The target is a glutaredoxin domain-containing protein: MSAREVKVYSTPTCPWCRKVKQFFEDNGIEYKDFNVAEDSAAREEMINKCKQLAVPTICIDGEVIVGFNEAQLKEKLGL

The starting antibody Fv, with its heavy (HC) and light (LC) chains each numbered sequentially, is: VH: EVKLVESGGGLVKPGGSLKLSCTASGITLSTDTMSWVRQIPEKRLEWVASIEFLGVTHYPDSVKGRFTISRDNVRNILYLQMSSLRSEDTALYYCARLDDDSYWGQGTLVTVSS VL: DIVMTQAAFSNPVTLGTSASISCRSTKSLEDSYSDLIFYWYLQKPGQSPQLLIYQATKRASGVPDRFSSSGSGTDFTLRISRVEAEDVGVYYCAQDDQRPVTFGGGTKLEIK

The two are predicted to dock like this:
Amino acid sequence: MSAREVKVYSTPTCPWCRKVKQFFEDNGIEYKDFNVAEDSAAREEMINKCKQLAVPTICIDGEVIVGFNEAQLKEKLGL
Amino acid sequence: EVKLVESGGGLVKPGGSLKLSCTASGITLSTDTMSWVRQIPEKRLEWVASIEFLGVTHYPDSVKGRFTISRDNVRNILYLQMSSLRSEDTALYYCARLDDDSYWGQGTLVTVSS
Amino acid sequence: DIVMTQAAFSNPVTLGTSASISCRSTKSLEDSYSDLIFYWYLQKPGQSPQLLIYQATKRASGVPDRFSSSGSGTDFTLRISRVEAEDVGVYYCAQDDQRPVTFGGGTKLEIK
């Protein structure tokens, strides 16, 4: 059995961020959404741990995916 | 109430430079992507620059290398530095947020003419 | 870049009747997602553009339900039921589903 931790670093009005979240919802994928515009700890985590300055940034079990890459996401999630 | 007010437009000769400013109130520019969009009078809108909230910038090929978007987060001002201007850059330049909660300024006119 | 094409003028309409404004893209905007990054804007005379529709079908805040949007692939339509005098202006479609964002040339809504 495997567990998946899916984190999304986003802003509320970012269209690509909403597209990513809609993709996860459409595929039944649970995820944690971090508003990096207002949550400074999440912003620090995105910058310092994920090494990313752009949204959306997705972290799946520690692996970072930058932007919405549907093929890469499907591969990582076994979809 | 959100307000975006552009300034710095004017008449400039081909090859010249101009710096546009956009003063924002009611929103904080560093929390979302901001863009410059230009409109040739009575014609098409064209995106010309964006800056993401952490500073990543994007440009179309038509202006890449000539235009630079930047932001002063303390003063809440967005800038567009334009250089090597051409007659086809003549347009009304808008400061805008292009998302589900869209805001546009009133525009500042740039005229590139001999 | 994706070119968005609109006719420059709509057929003139009588107040209280319906209007349709078409937008066509040079490439299909369909993907495997449930929504598109696709917008409609209205530019009233002497004003800057204002958002009407986002995510292809959702009305922006304060936009009445007589505005609706439909379409898929390369063909998109904004429908305005019960046209009012305040609806006069130029309507632009825009997409950012395939970067960079590109706008249609605008369609002027005319009242008889």

All structures here are computed, and every effect on binding is judged from those models rather than measured.

Problem. LC Ile37, in CDR-L1, rests against target Pro15, Trp16 and Lys19. Is LC I37V tolerated without loss of predicted affinity?

Solution. Yes, and predicted affinity even improves, so this becomes the working design. Valine keeps Pro15 and Lys19 but lets go of Trp16. HC Leu54 gains target Arg43, while LC Asp31 reaches target Phe68 and nears the like-charged Glu70. The smaller side chain may let other residues settle closer.

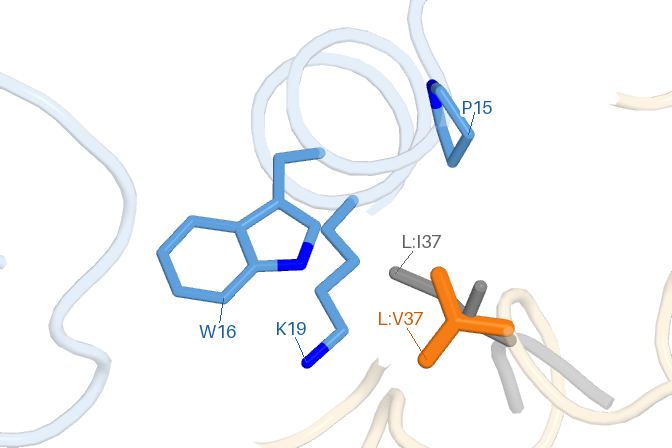
LC I37V, with the old side chain gray, the new one orange, and target Pro15, Trp16 and Lys19 blue. These views use one predicted model apiece and draw its polar contacts as dashes; the description keeps to bonds found in a majority of the models.

Problem. In CDR-H2, HC Phe53 contacts target Val36 and Arg43, and HC Leu54 contacts target Arg43, Ile47 and Leu53. LC Ser34 grazes target Lys19. Say what HC F53L + HC L54I + LC S34Q does to the modelled interaction.

Solution. It loosens the modelled interaction greatly, leaving no reliable binding position. Reshaping two hydrophobic contacts may spoil the fit, though no single substitution can be blamed.

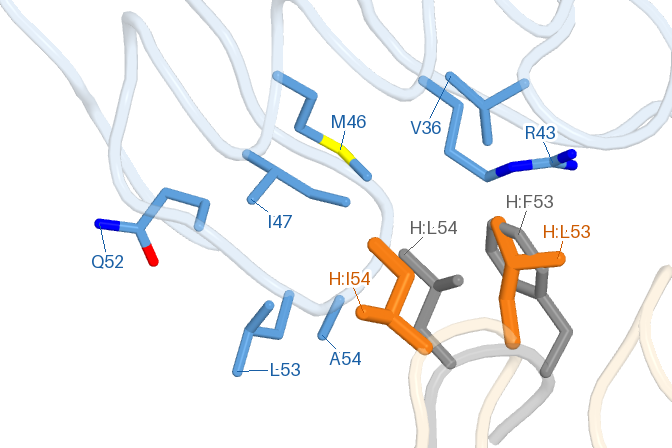
HC F53L + HC L54I beside target Val36, Arg43, Ile47 and Leu53.

Problem. HC Asp99, in CDR-H3, hydrogen-bonds to target Thr13 and lies against it and Pro15. True or false: HC D99L is predicted to bind less tightly than the working design.

Solution. False; predicted binding is roughly equal, and aspartate stays. Leucine retains only the Pro15 contact, suggesting that this hydrogen bond is dispensable.

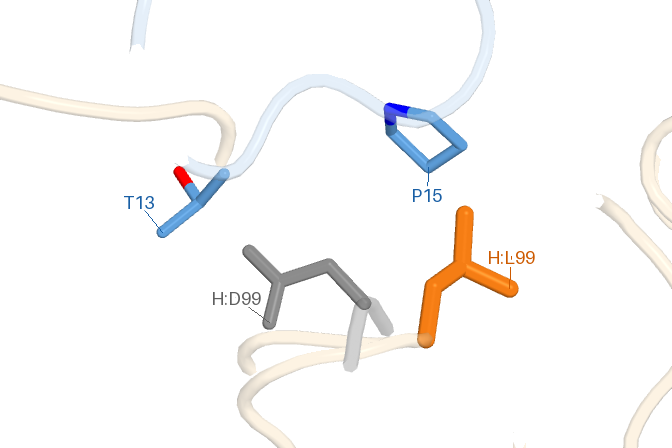
HC D99L beside target Thr13 and Pro15.

Problem. HC Thr31, in CDR-H1, brushes target Ala37, while HC Arg97 and LC Val101, in the CDR3 loops, make no lasting contact. Does predicted affinity survive HC T31K + HC R97K + LC V101Y?

Solution. Yes, it is even predicted to rise, and all three are kept. HC Lys31 forms a salt bridge with target Glu38, HC Lys97 grazes target Thr13, and LC Tyr101 stays out of contact. HC Asp99 loses its hydrogen bond. The new charge pair is a plausible contributor, but it is not tested alone.

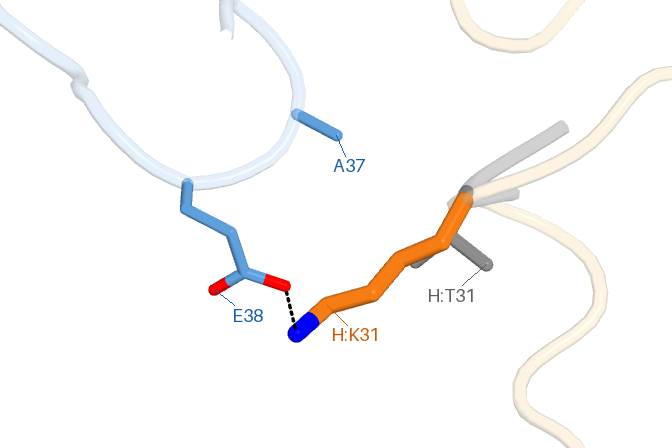
HC T31K beside target Ala37 and Glu38.

Problem. In CDR-L1, LC Asp31 forms a salt bridge with target Lys19 and touches Phe68 and Glu70. LC Ser32 hydrogen-bonds to that same glutamate. What does LC D31T + LC S32Y do to the modelled interaction?

Solution. The modelled interaction loosens sharply, and the antibody can no longer be placed with confidence. Removing the charge that faces Lys19, crowding a small polar site with a ring, or both could be responsible.

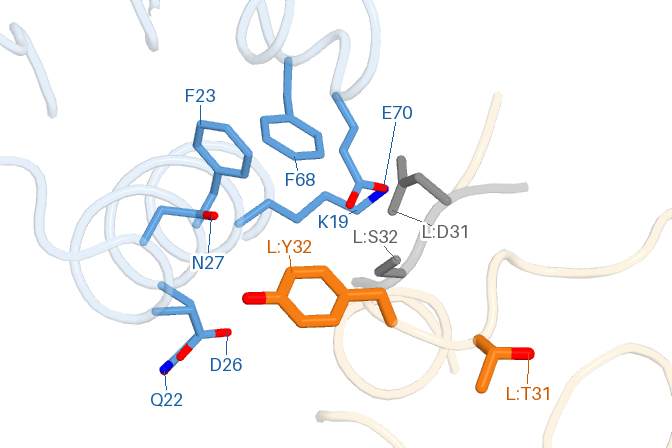
LC D31T + LC S32Y laid onto the earlier design's pose, near target Lys19, Phe68 and Glu70.

Problem. LC Gln98, in CDR-L3, has no consistent target partner. True or false: LC Q98M weakens predicted binding.

Solution. False; predicted binding is about the same, and glutamine stays. Methionine finds no partner either, so its hydrophobic side chain apparently has nothing to add.

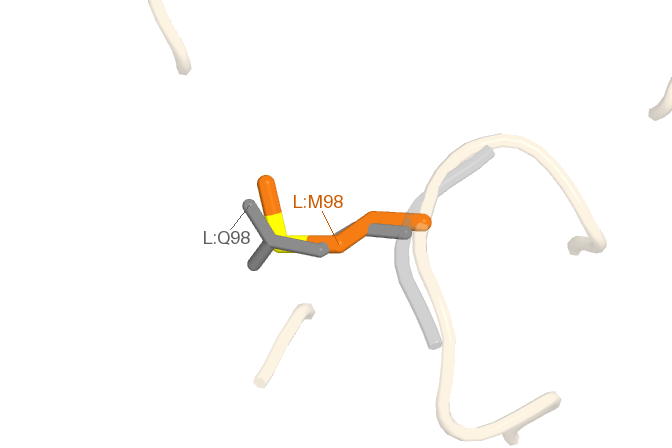
LC Q98M, with no target residue close enough to draw.

Problem. Next door, LC Arg99 also lacks a steady hold on the target. Is LC R99E tolerated without loss of predicted affinity?

Solution. No, predicted affinity falls. Glutamate makes no lasting contact either, so the contacts do not explain the cost of this charge reversal.

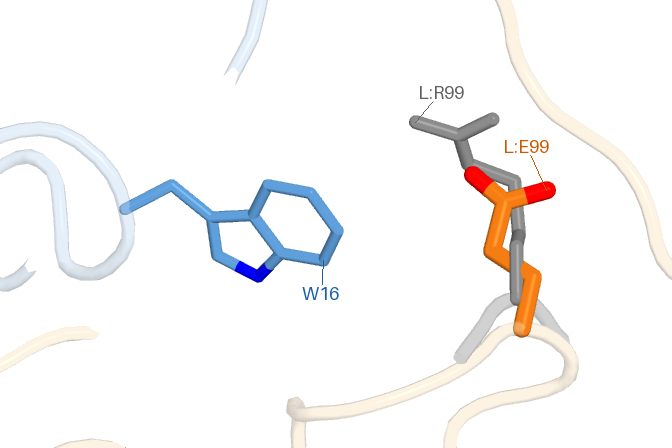
LC R99E near target Trp16.

Problem. HC Thr28, in CDR-H1, does not engage the target, and LC Ser34, in CDR-L1, only skims target Lys19. Say what HC T28P + LC S34V does to the modelled interaction.

Solution. It tightens the modelled interaction, and both join the working design. Neither new residue holds the target, but HC Lys31 gains a hydrogen bond to the backbone of target Ala37, which HC Phe53 now touches too. An indirect effect on loop shape seems likely, from either substitution or both.

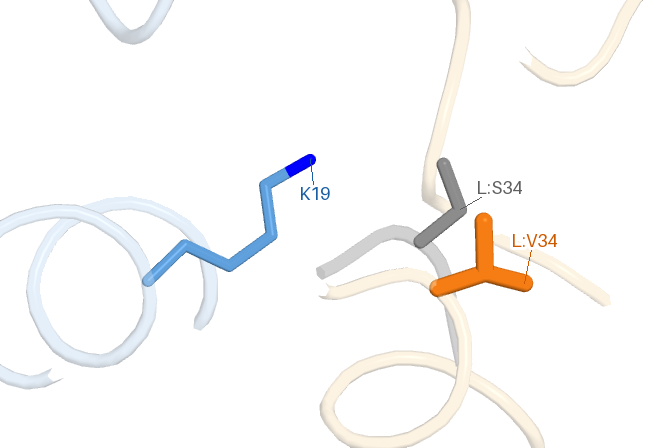
LC S34V near target Lys19.

Problem. LC Pro100, in CDR-L3, makes no stable target contact. True or false: LC P100R is predicted to bind less tightly than the working design.

Solution. False; it is predicted to bind more tightly and is carried forward. Arginine has no steady partner, but LC Val37 and LC Gln98 now lean on target Trp16, while LC Asp97 loses its salt bridge to target Lys19. Replacing proline may free the loop to settle against the tryptophan.

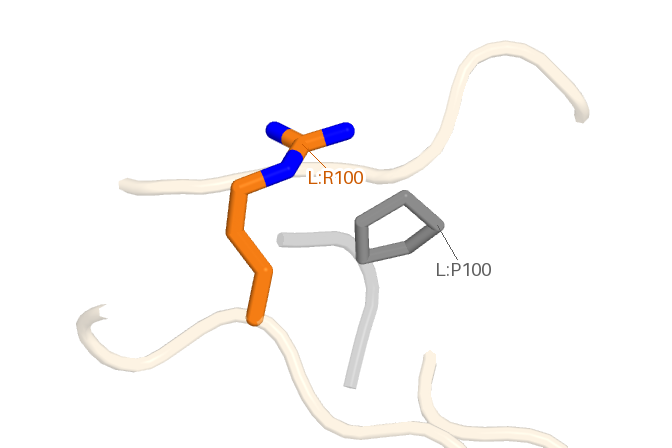
LC P100R, with the old binder laid onto the new pose and no target residue close enough to draw.

Problem. HC Phe53 covers target Thr11, Val36, Ala37 and Arg43. LC Asp31 pairs with target Lys19, and LC Asp96, in CDR-L3, has a backbone hydrogen bond with target Trp16. Is predicted affinity preserved by HC F53Q + LC D31I + LC D96M?

Solution. No, predicted affinity drops steeply. HC Gln53 keeps only Thr11, LC Ile31 disengages, and LC Ser32 and LC Tyr33 lose contacts with target Glu70. LC Met96 meets target Pro15 and Trp16, and hydrogen bonds appear elsewhere. These gains probably cannot replace the lost aromatic packing and salt bridge, though the effects are not separated.

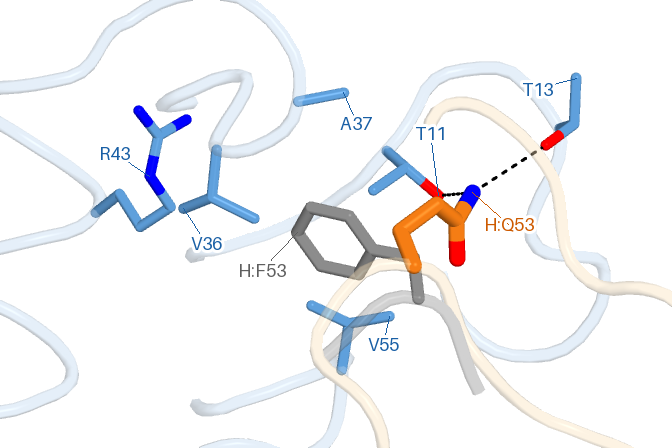
HC F53Q beside target Thr11, Val36, Ala37 and Arg43.

Problem. In the CDR1 loops, HC Asp32 hydrogen-bonds to target Thr13, and LC Ser32 to target Glu70. How does HC D32R + LC S32N affect the modelled interaction?

Solution. It loosens the modelled interaction. LC Asn32 preserves the bonds to Glu70, whereas HC Arg32 merely brushes Thr13. That points to the long, positive arginine as the poorer fit, without proving it.

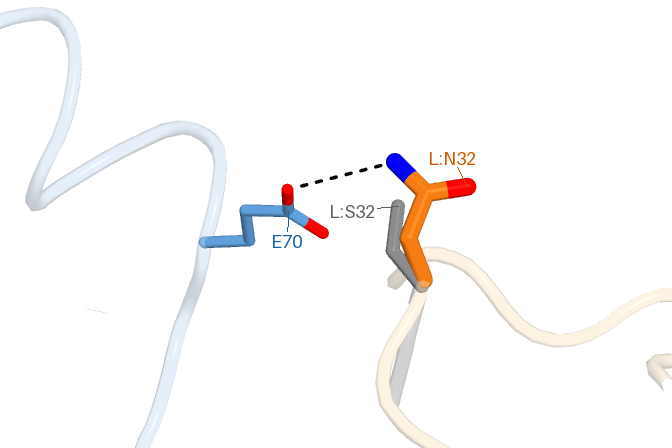
LC S32N beside target Glu70.

Problem. LC Tyr33, in CDR-L1, nestles among target Lys19, Gln22, Phe23, Asp26, Phe68 and Glu70, hydrogen-bonding to Asp26. True or false: LC Y33K weakens predicted binding.

Solution. True, predicted binding is far weaker. Lysine finds no stable contact, and LC Asp31 loses Lys19 and Phe68, although LC Val34 and LC Gln98 pick up contacts with them. A flexible, charged chain seems a poor replacement for a ring in this partly aromatic site.

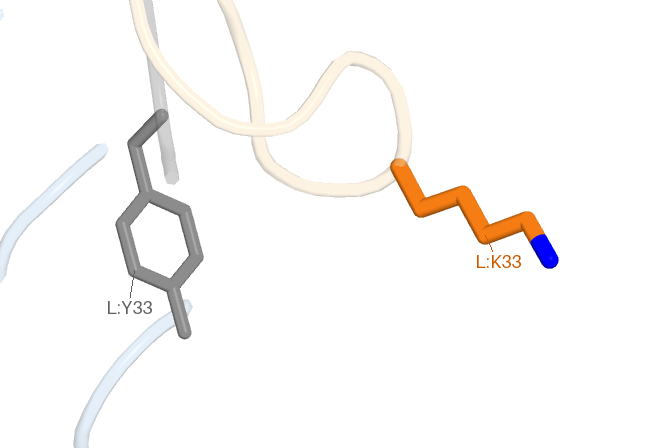
LC Y33K, with the old binder laid onto the new pose and no target residue within drawing range.

Problem. HC Val56, in CDR-H2, rests on target Leu53 and Ala54, and LC Tyr33 occupies its site by target Phe23 and Asp26. Is HC V56L + LC Y33L tolerated without loss of predicted affinity?

Solution. No, much predicted affinity is lost. HC Leu56 only grazes Ala54. LC Leu33 still touches target Lys19, Phe23 and Phe68 but lacks the Asp26 bond, and LC Ser32 loses its bonds to target Glu70, while CDR-L3 gains hydrogen bonds. Hydrophobic character without the matching shape appears insufficient, at one position or both.

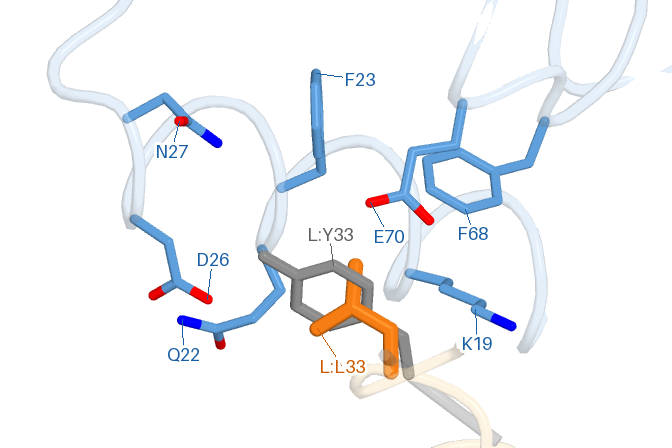
LC Y33L among target Lys19, Phe23, Asp26 and Phe68.

Problem. LC Glu30, in CDR-L1, makes only glancing contact with target Glu70. Say what LC E30R does to the modelled interaction.

Solution. It loosens the modelled interaction greatly, although a positive charge near Glu70 might look attractive. Arginine forms no salt bridge and still just grazes it, while LC Asp96 gains a hydrogen bond to target Trp16. These contacts leave the loss unexplained.

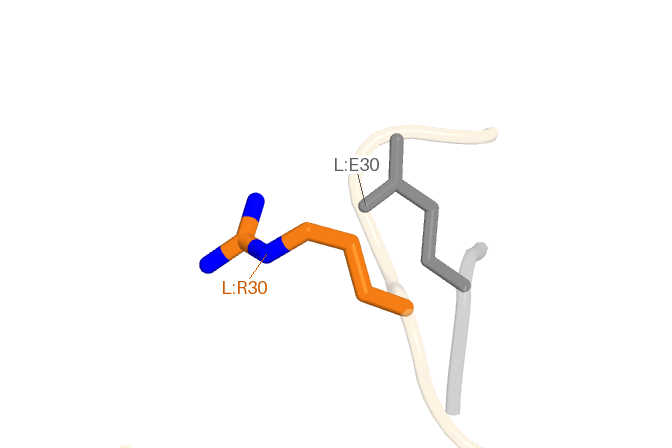
LC E30R, with no target residue near enough to show.

Problem. LC Asp31 pairs with target Lys19 and touches Phe68, but sits near the target's negative Glu70. True or false: LC D31S is predicted to bind less tightly than the working design.

Solution. True, and the predicted loss is large. Serine only skims Glu70, LC Ser32 loses its backbone hydrogen bond there, and LC Val37 leaves Lys19. The salt bridge probably anchors the loop and outweighs any repulsion.

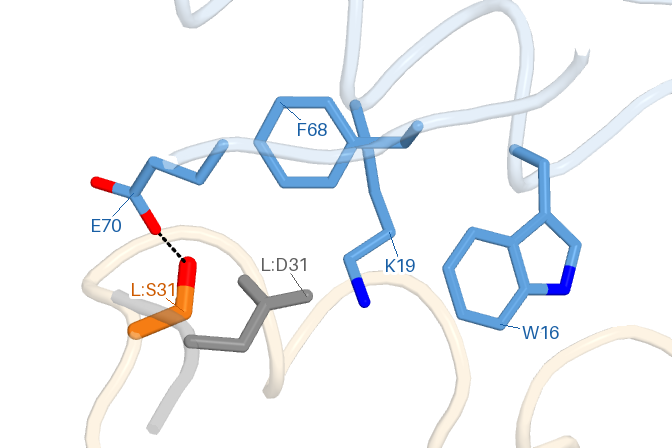
LC D31S beside target Trp16, Lys19, Phe68 and Glu70.

Problem. HC Val56 lies against the target loop bearing Leu53 and Ala54. Does predicted affinity hold up with HC V56K?

Solution. No, predicted affinity declines. Lysine keeps both contacts, and its CDR-H2 neighbours gain others with target Met46, Ala54 and Val55, but HC Lys31 loses its salt bridge to target Glu38. Accommodating a longer side chain may shift the heavy chain.

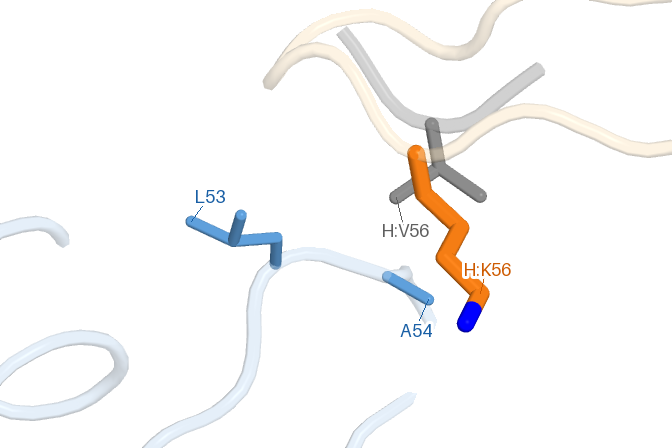
HC V56K beside target Leu53 and Ala54.

Problem. LC Tyr33 spans target Phe23, Phe68 and their neighbours while bonding to Asp26. What does LC Y33S do to the modelled interaction?

Solution. The modelled interaction becomes much looser. Serine makes no lasting contact, LC Asp31 leaves Phe68, and LC Leu36 and LC Val37 leave target Lys19. As the lysine variant also suggests, the ring seems to seat the surrounding loop.

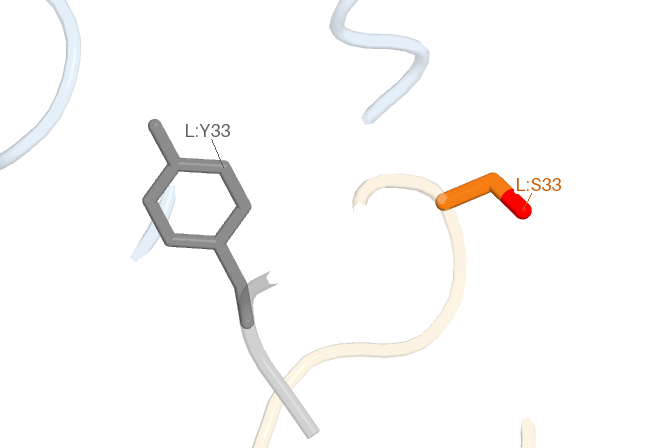
LC Y33S, with the old binder laid onto the new pose and no target residue near enough to show.

Problem. LC Glu30 lightly brushes target Glu70. True or false: LC E30K weakens predicted binding.

Solution. True, predicted binding is far weaker. Lysine has no stable target contact, and so small a change explains little. Since arginine fares similarly, the loop may depend on the glutamate or be disturbed by positive charge here.

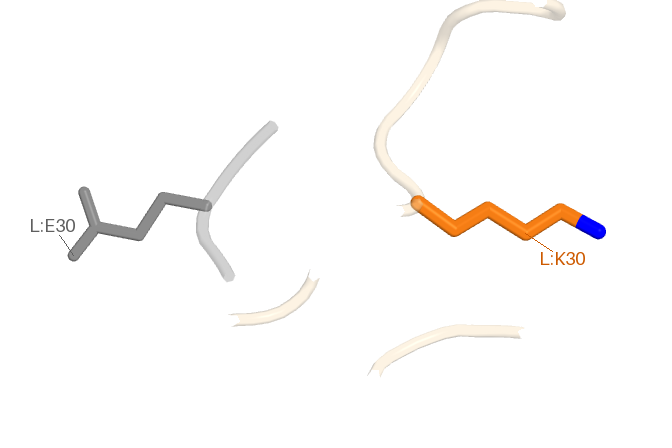
LC E30K, with the old binder laid onto the new pose and no target residue close enough to draw.

The best design overall carries HC T28P + HC T31K + HC R97K + LC S34V + LC I37V + LC P100R + LC V101Y. It is predicted to bind far better than the starting antibody, with a confidently modelled interface.

Its sequence is: VH: EVKLVESGGGLVKPGGSLKLSCTASGIPLSKDTMSWVRQIPEKRLEWVASIEFLGVTHYPDSVKGRFTISRDNVRNILYLQMSSLRSEDTALYYCAKLDDDSYWGQGTLVTVSS VL: DIVMTQAAFSNPVTLGTSASISCRSTKSLEDSYVDLVFYWYLQKPGQSPQLLIYQATKRASGVPDRFSSSGSGTDFTLRISRVEAEDVGVYYCAQDDQRRYTFGGGTKLEIK

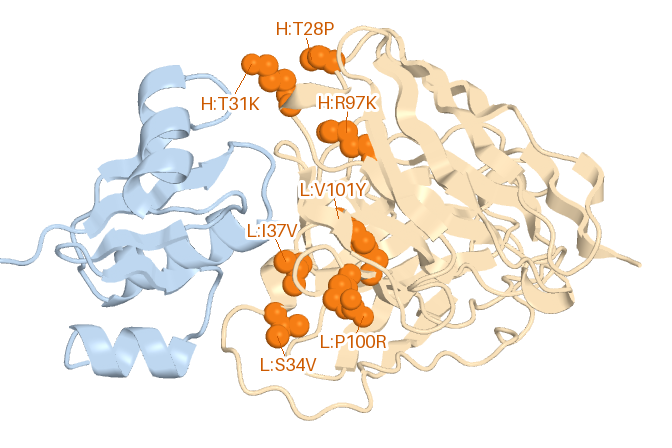
The whole final complex, with the target pale blue, the binder pale orange, and side chains that differ from the start as orange spheres.

What does this target want from a binder? The predictions favor a CDR-L1 fitted closely to its helices: tyrosine at LC 33 for target Phe23, Asp26 and Phe68, aspartate at LC 31 for target Lys19, and a small hydrogen-bonding residue at LC 32 for target Glu70. A compact valine at LC 37 suits target Pro15, Trp16 and Lys19, with CDR-L3 also meeting the tryptophan.

On the heavy chain, the models favor phenylalanine at HC 53, leucine at HC 54 and valine at HC 56 over the largely hydrophobic patch around target Val36, Ile47 and Leu53. Polar pairs complete the interface: HC Lys31 with target Glu38, HC Asp32 with target Thr13, and HC Asp100 with target Arg18.

The predictions argue against replacing LC Tyr33 or LC Asp31, placing positive charge at LC 30 or glutamate at LC 99, and lengthening HC 56. Changes at HC 32, 53 and 54 also look risky, though they appear only in combinations. The predicted gains come from keeping these anchors while trimming a contact or adjusting the loops around them.